Fitting a minibinder to a DNA-binding protein from Thermoprotei

A tryptophan sits in a loop of this target, beside a helical surface that mixes small nonpolar side chains with acidic ones. The target is a DNA-binding protein from Thermoprotei, possibly just one domain of it, and the binder is a helical miniprotein of 67 residues. Every structure and binding effect here is a prediction and may be mistaken.

Target sequence: MQLRAAVTRRCGSTLFCLAKGSRGAGGVSIFIKFARKYFEEAVRDLQRAKRALGFEDYPQAAFYAQQCVEKAVEAMVEVKKRVVHNHGPELIAVFSEVFDDEWREEYGVVVQALEYLQEYYTRARYPSLFRGEVYGPSEVVTEDIARRGVELAEKALGVVEDFLRRSGVI

Starting binder: MISNEEVERIYNSTSSKDLKLFLSLYAKFKKKYESLMAAGMDNEESRNYKRYYQTAERLIYKMLRRQ

Folding the sequences together gives this model.
Amino acid sequence: MQLRAAVTRRCGSTLFCLAKGSRGAGGVSIFIKFARKYFEEAVRDLQRAKRALGFEDYPQAAFYAQQCVEKAVEAMVEVKKRVVHNHGPELIAVFSEVFDDEWREEYGVVVQALEYLQEYYTRARYPSLFRGEVYGPSEVVTEDIARRGVELAEKALGVVEDFLRRSGVI
Amino acid sequence: MISNEEVERIYNSTSSKDLKLFLSLYAKFKKKYESLMAAGMDNEESRNYKRYYQTAERLIYKMLRRQ
Repeated sequence: MQLRAAVTRRCGSTLFCLAKGSRGAGGVSIFIKFARKYFEEAVRDLQRAKRALGFEDYPQAAFYAQQCVEKAVEAMVEVKKRVVHNHGPELIAVFSEVFDDEWREEYGVVVQALEYLQEYYTRARYPSLFRGEVYGPSEVVTEDIARRGVELAEKALGVVEDFLRRSGVI
Repeated sequence: MISNEEVERIYNSTSSKDLKLFLSLYAKFKKKYESLMAAGMDNEESRNYKRYYQTAERLIYKMLRRQ
């Protein structure tokens, strides 16, 4: 039953959205509800990334670190009622634009995390071509890459959590 | 639009981590846009990368004004 549509982002999938800007009774906007769920899933993805690190599954650690940061940033952008249609570069651009007038130094860390992890959305899961050679995920994602990715994801998640708390979202 | 030479000059002269980051992103997004256009791909993807480097450019200028 989806007669009360929610605003949702297209991030490689299709979700149905009938209305934007609607507010339910009780005053909590749909944007805030989505922001909370994105943040909750970001926290779970960081836990998955750390577990994968513990098993020396470096591709999975990098992939979940990437997912953590994307969902954490989606939560911040959702608070600002902005729609992001594509992941990766668009999310970087939208985040930077939306927070331009209230920029904080720690948001640079968030952009660094997004940029560092961007390629592992694909390369941590699929064979990839680089300078004419084909590589598998285990050849691309080294221990150092995975540990740095998880470290950046943890720092970015902390910045996002602080923002959400200062904004009263969580 | 910031030339490649100006990007390099500012990058090498600044101590700001954020300015360096956005100069790097600007160059990356602009290069991707130019590559798509050179391949004849004037489409939604190329227009997106144009928006992305224009966004980075605005932030670069804002940071330069704050110095």

The binder lays its second and third helices against the site around that tryptophan, target W103. Each step makes one or more replacements in the incumbent, the best design so far, and is judged against it. Replacements are always in the binder.

Step 1. Problem: Binder N48, in helix 3, only grazes target N86 and E90. What does N48M do? Solution: It is expected to hurt, and the incumbent stays. No reliable pose emerges. A greasy methionine may suit these polar neighbours poorly, though such faint contacts explain little.

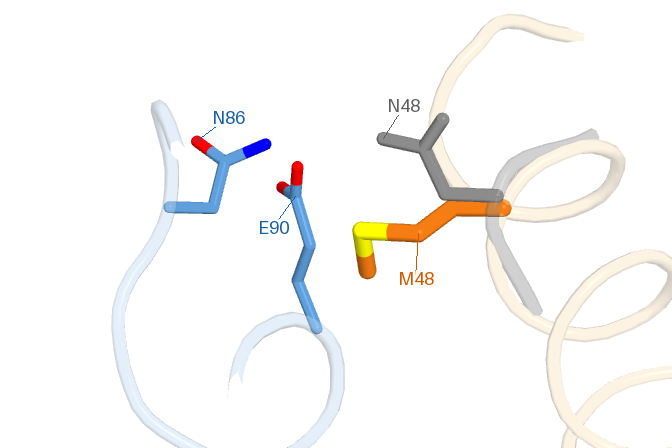
N48M beside target N86 and E90, with the old side chain gray, the new one orange and target residues blue. Each close-up shows one of several predicted models, with close polar atoms joined by dashes; the text goes by what most predictions agree on, which may be fewer bonds.

Step 2. Problem: Y52, in helix 3, rests on target P89, E90 and A93 and hydrogen bonds to E90. How does Y52K fare? Solution: It scores far below the incumbent and is dropped. The model cannot place the binder with confidence. Lysine could pair with a glutamate, but probably cannot replace a broad ring lying across proline and alanine.

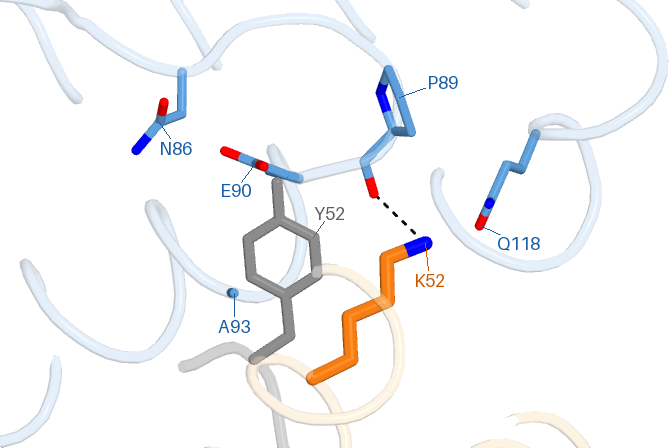
Y52K with target P89, E90 and A93.

Step 3. Problem: L59, further along helix 3, lies against target S96 and D100. Does L59F change anything? Solution: The two designs score about level, so leucine stays. Phenylalanine keeps those contacts and also reaches target W103. There seems to be room for a ring, but an added contact need not bring a gain.

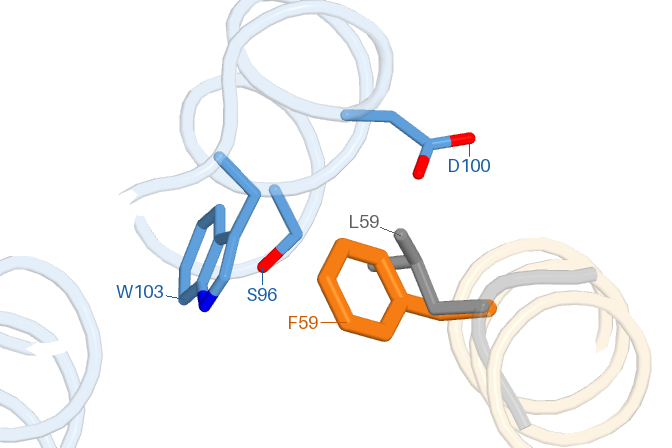
L59F with target S96, D100 and W103.

Step 4. Problem: L25, in helix 2, leans on target E115. What follows from L25F? Solution: The variant scores below the incumbent and is set aside. Its pose is uncertain, so the cause is a guess: a rigid ring may fit badly where a smaller, branched side chain lies comfortably.

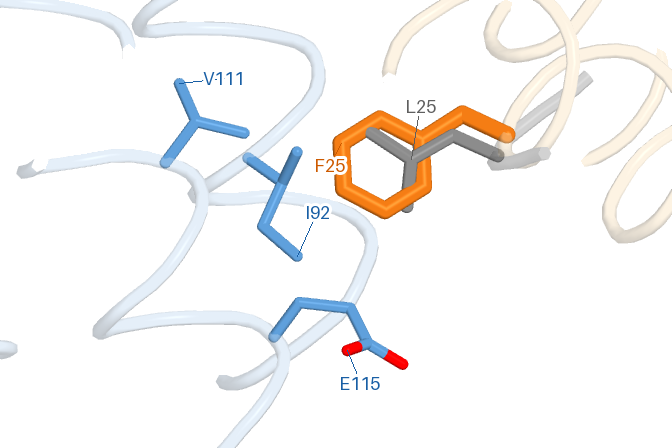
L25F with target I92, V111 and E115.

Step 5. Problem: D18, in helix 2, hydrogen bonds to target W103. What is the effect of D18N? Solution: It is expected to help, and this design becomes the incumbent. Asparagine hydrogen bonds to the backbone of target E105. The amide keeps aspartate's size while shedding its charge and gaining a hydrogen bond donor, which plausibly suits an acidic neighbourhood.

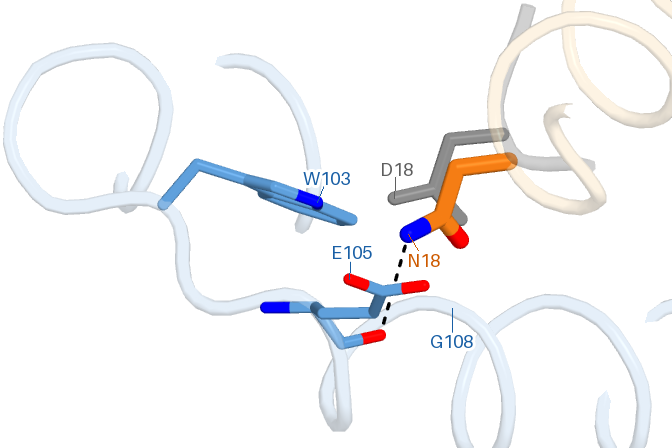
D18N with target W103, E105 and G108.

Step 6. Problem: F22, in helix 2, sits against target S96, W103 and V111. How does F22Y, which adds a hydroxyl, compare? Solution: It scores below the incumbent, and phenylalanine remains. Of those partners, tyrosine keeps only V111. Binder L21, Y49 and Y52 also lose contacts, while binder R51 gains a salt bridge to target E97 and binder K17 nears the like-charged target R148. The hydroxyl probably finds no room and shifts the binder.

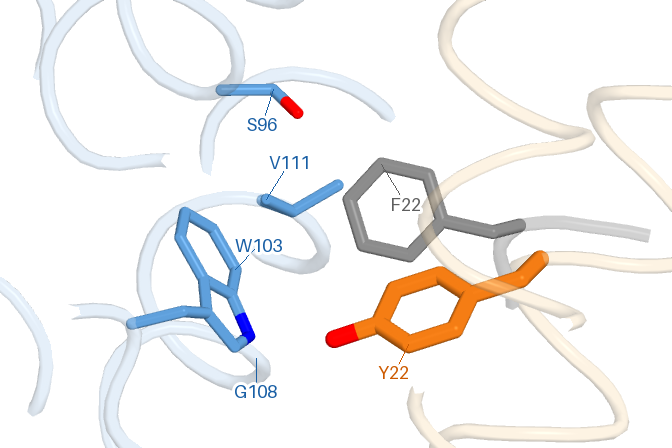
F22Y with target S96, W103, G108 and V111.

Step 7. Problem: L59 still contacts target S96 and D100. What happens with L59Y? Solution: The design falls far below the incumbent and is discarded, with no dependable pose. Since phenylalanine is tolerated here, the hydroxyl is the likely culprit, through either extra length or the cost of burying a polar group.

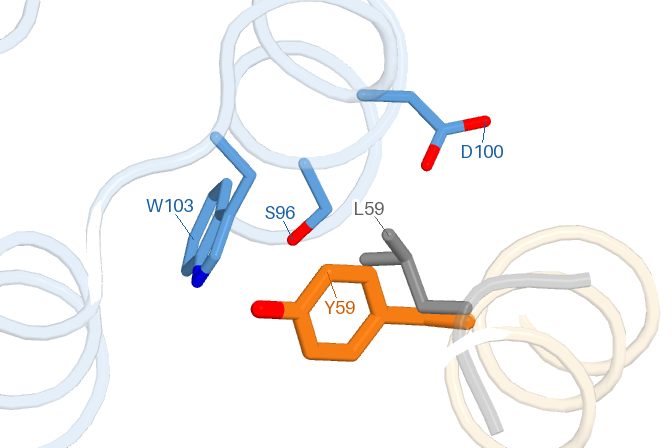
L59Y with target S96, D100 and W103.

Step 8. Problem: Y52 covers target P89, E90 and A93, with a hydrogen bond to E90. Where does Y52F leave the design? Solution: It is expected to hurt, so tyrosine stays. The ring now meets target I92 and A93, leaving P89 and E90. Contacts gained by binder L25 and R58 do not compensate. The hydroxyl may help to seat the ring over the proline.

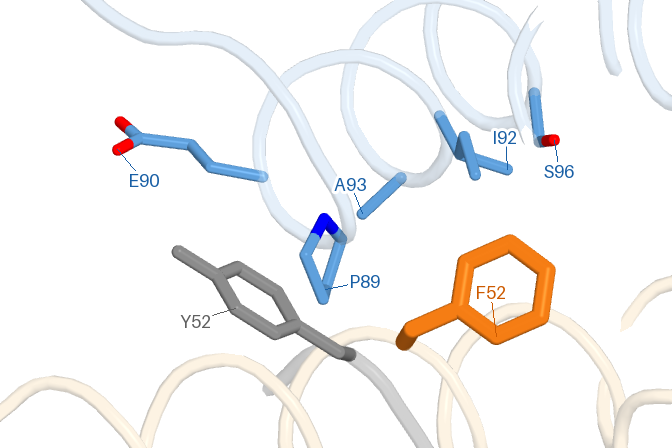
Y52F with target P89, E90, I92 and A93.

Step 9. Problem: Y49, in helix 3, touches target P89. What does the larger ring of Y49W do? Solution: It makes no clear difference and is not kept. Tryptophan reaches both P89 and target E90, but binder F29 and Y52 come off P89, and binder L21 and L25 also find new partners. The interface appears to trade one set of contacts for another.

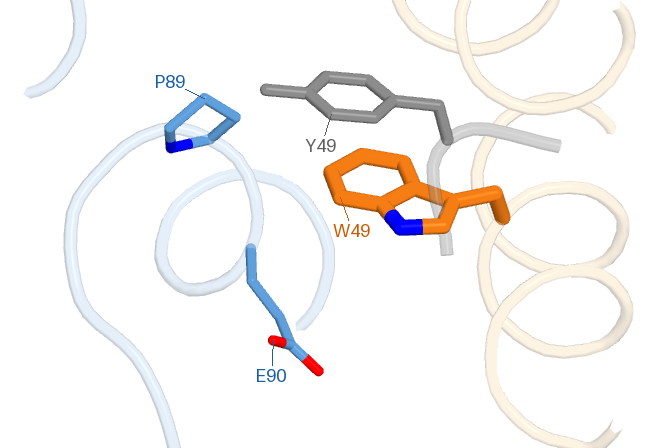
Y49W with target P89 and E90.

Step 10. Problem: K28, in helix 2, forms a salt bridge with target E115. In helix 3, L59 meets target S96 and D100, and M63 brushes target W103. How does K28R/L59N/M63L score? Solution: Far below the incumbent, which stands. No trustworthy pose results. Making position 59 polar is a plausible cause, but the three replacements cannot be separated.

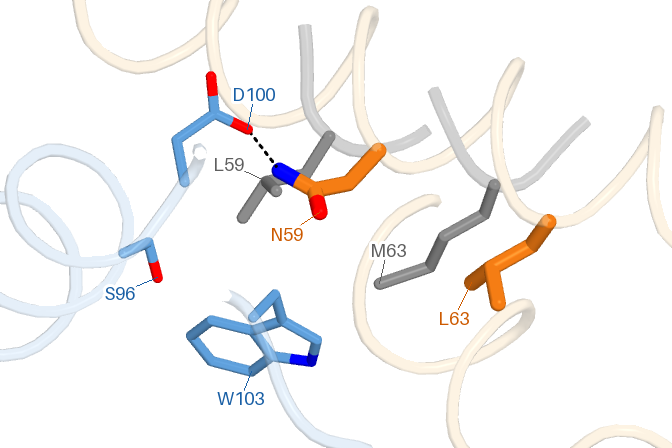
L59N and M63L with target S96, D100 and W103.

Step 11. Problem: M37 in helix 2 and R51 in helix 3 have no lasting target contact, and M63 only skims target W103. What comes of M37I/R51Y/M63F? Solution: The trio is expected to help greatly, and all three replacements enter the incumbent. Y51 lies on target A93 and E97 and hydrogen bonds to E97, F63 settles against W103, and I37 remains out of contact. Binder L25 gains contact with target E115, while binder Y52 loses its hydrogen bond to target E90. The new rings probably widen the interface, though no single replacement can take the credit.

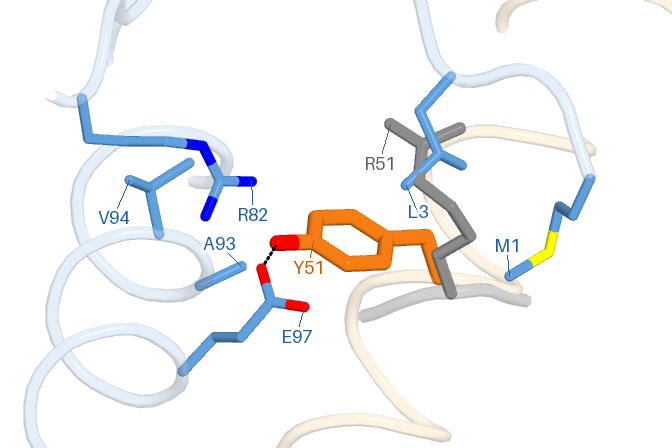
R51Y with target R82, A93, V94 and E97.

Step 12. Problem: In the incumbent, N18 hydrogen bonds to target W103 and E105 and to the backbone of E105 and G108. In helix 3, E44 forms a salt bridge with target R4, and R47 has no regular partner. What does N18H/E44I/R47M do? Solution: The score hardly moves, and the incumbent holds. H18 hydrogen bonds to target D100 and rests on W103, while I44 and M47 make no persistent contact. Helix 2 finds other partners, including a salt bridge from binder K17 to target E105, so gains may offset losses.

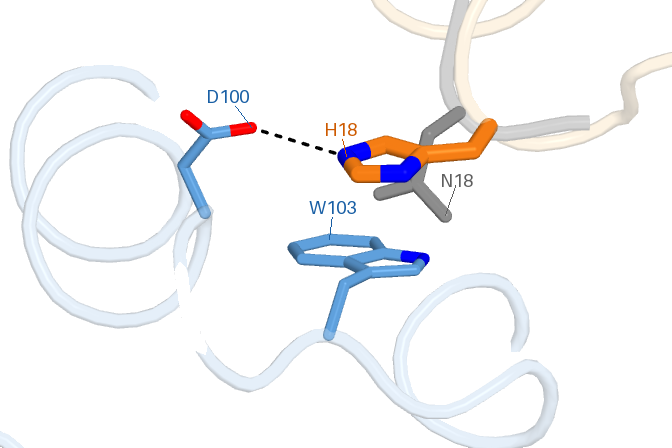
N18H with target D100 and W103, the old binder laid onto the new pose.

Step 13. Problem: T55, in helix 3, contacts target A93 and E97. How does T55V compare? Solution: It scores above the incumbent and takes its place. Valine keeps both partners and adds target S96, and binder Y51 gains a hydrogen bond to target R82. Exchanging a hydroxyl for a methyl preserves the shape and probably suits a spot where threonine makes no hydrogen bond to the target.

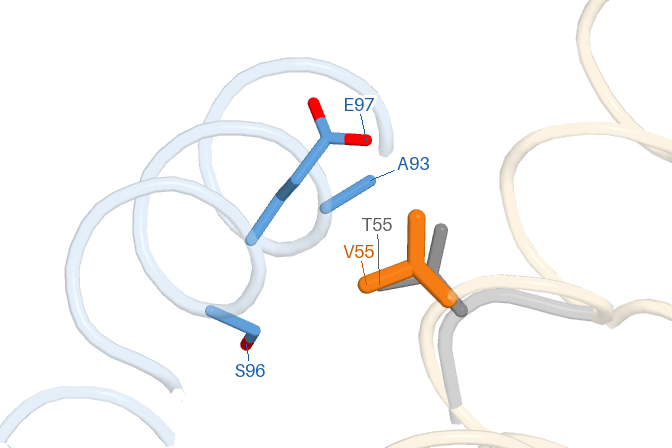
T55V with target A93, S96 and E97.

Step 14. Problem: N18 hydrogen bonds to target W103, E105 and G108. R58, in helix 3, forms salt bridges with target E97 and D100, and F63 rests on W103. What is the result of N18E/R58K/F63L? Solution: The set is expected to hurt and is not adopted. E18 still bonds to W103 and touches G108, but loses the backbone hydrogen bonds. K58 pairs only with D100, L63 slips out of contact, and binder K62 switches its salt bridge from target D101 to D100. Any of these changes could contribute.

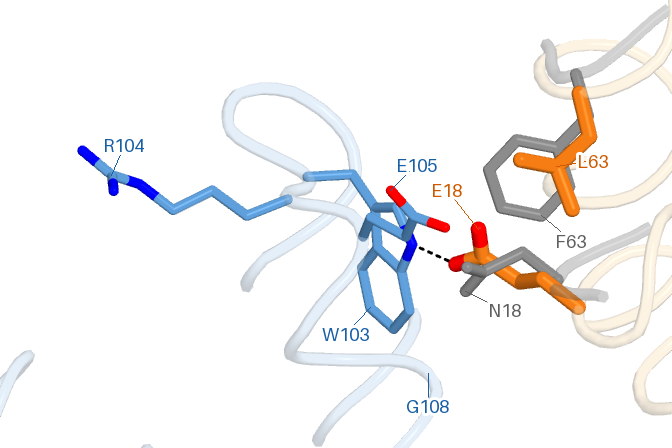
N18E and F63L with target W103, R104, E105 and G108.

Step 15. Problem: R58 pairs with target E97 and D100. What does R58K do alone? Solution: It scores about even with the incumbent, and arginine stays. Lysine scarcely reaches D100, so these salt bridges seem to add little, perhaps because water competes for them. That points toward N18E, F63L or both as the trouble in step 14.

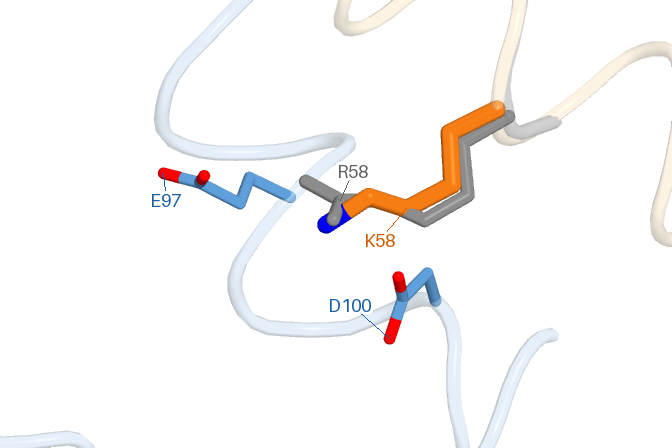
R58K with target E97 and D100.

Step 16. Problem: Y52 lies across target P89, E90 and A93, now without its hydrogen bond. How does Y52L fare? Solution: It is expected to hurt badly and is rejected. Leucine keeps P89 and A93 but misses E90. Binder Y51 loses its bond to target R82, and binder K62 again switches its salt bridge to target D100. With lysine and phenylalanine also scoring lower, the site seems to want tyrosine's flat shape and full reach.

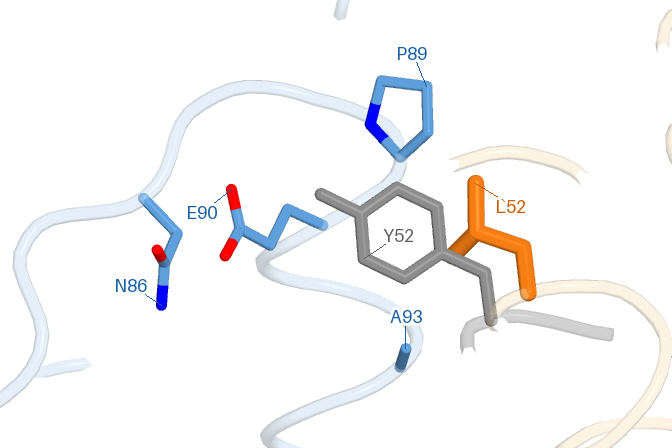
Y52L with target P89, E90 and A93.

Step 17. Problem: V7 in helix 1 and Y26 in helix 2 make no regular target contact, while L59 now meets target S96, D100 and W103. What does V7A/Y26A/L59M change? Solution: The outcome is roughly a tie, so none is carried forward. Methionine keeps leucine's partners, the alanines stay out of contact, and binder L25 picks up target I92. Position 59 appears to accept nonpolar side chains of several shapes.

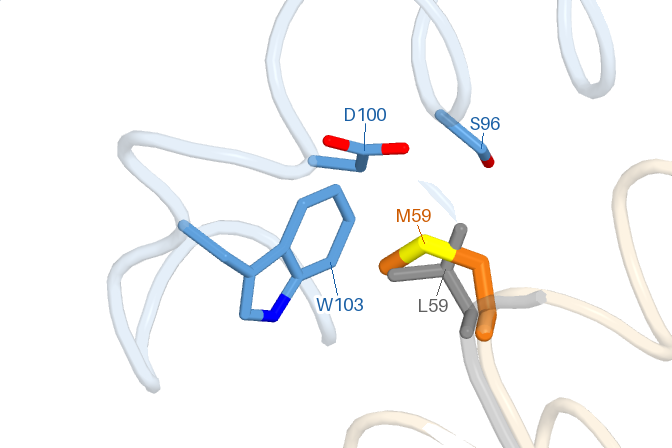
L59M with target S96, D100 and W103.

Step 18. Problem: F22 contacts target S96, W103 and V111. What follows from F22L? Solution: The variant scores far below the incumbent and is dropped. No convincing pose is found. Leucine may be too small to span these partners, and together with the tyrosine result this suggests a close fit around phenylalanine.

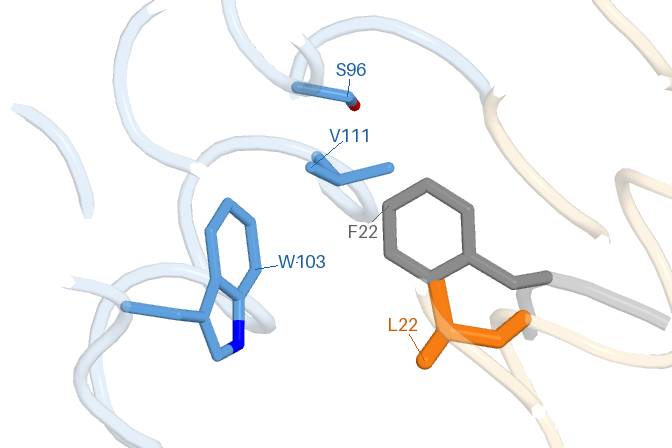
F22L with target S96, W103 and V111.

Step 19. Problem: N18 hydrogen bonds to target W103, E105 and G108, Y51 bonds to target R82 and E97, and F63 lies on W103. How does N18E/Y51R/F63L compare? Solution: It is expected to hurt severely, and the incumbent remains. The binder has no reliable placement. Step 14 shares N18E/F63L and falls less far, which hints that Y51 matters, though it is never changed alone.

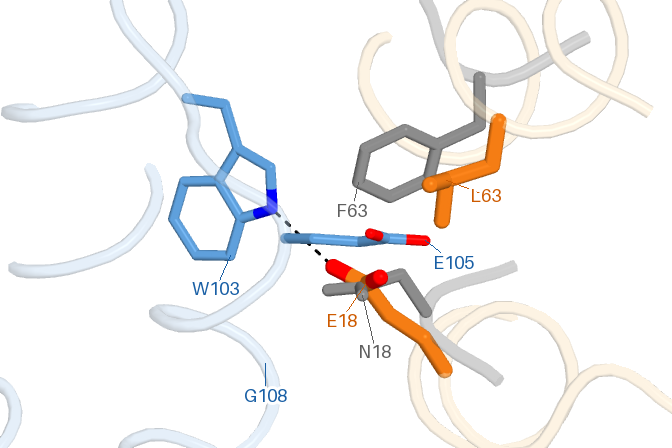
N18E and F63L with target W103, E105 and G108.

The best design overall is the one from step 13, carrying D18N/M37I/R51Y/T55V/M63F. It scores far above the start, and its interface is predicted with confidence.

Final binder: MISNEEVERIYNSTSSKNLKLFLSLYAKFKKKYESLIAAGMDNEESRNYKYYYQVAERLIYKFLRRQ

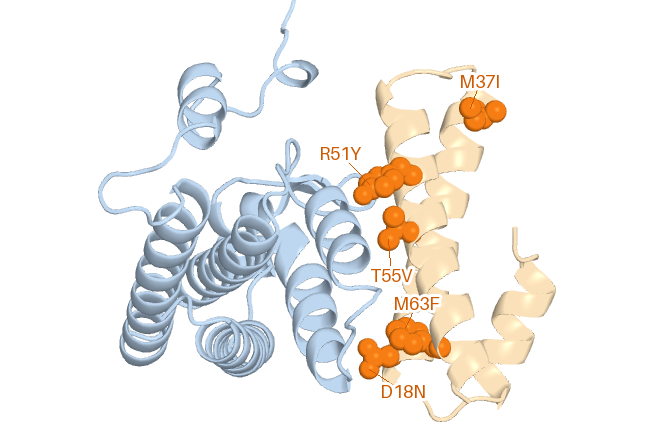
The whole final complex, with the target pale blue, the binder pale orange and side chains that differ from the start as orange spheres.

What does this target want from a binder? The predictions favor two closely fitted rings: phenylalanine at binder position 22, against target S96, W103 and V111, and tyrosine at 52, across target P89, E90 and A93. They also favor a neutral amide at 18, near the backbone of target E105 and G108, and valine at 55, over target A93, S96 and E97. Tyrosine at 51, reaching target R82 and E97, and phenylalanine at 63, on target W103, look useful, although their evidence comes from grouped replacements.

Other positions appear more forgiving. Binder position 59 accepts leucine, phenylalanine or, in a grouped test, methionine. Position 49 takes tyrosine or tryptophan, and 58 takes arginine or lysine. Binder K28 and K62 supply salt bridges to target E115 and D101, but their separate worth is untested.

The predictions argue against an added hydroxyl on a ring at binder positions 22 or 59, leucine in place of the rings at 22 or 52, lysine or phenylalanine at 52, phenylalanine at 25, methionine at 48 and, probably, a negative charge at 18. Acidic as this surface is, the modelled gains come with uncharged side chains that fit its shape and offer well-placed hydrogen bonds.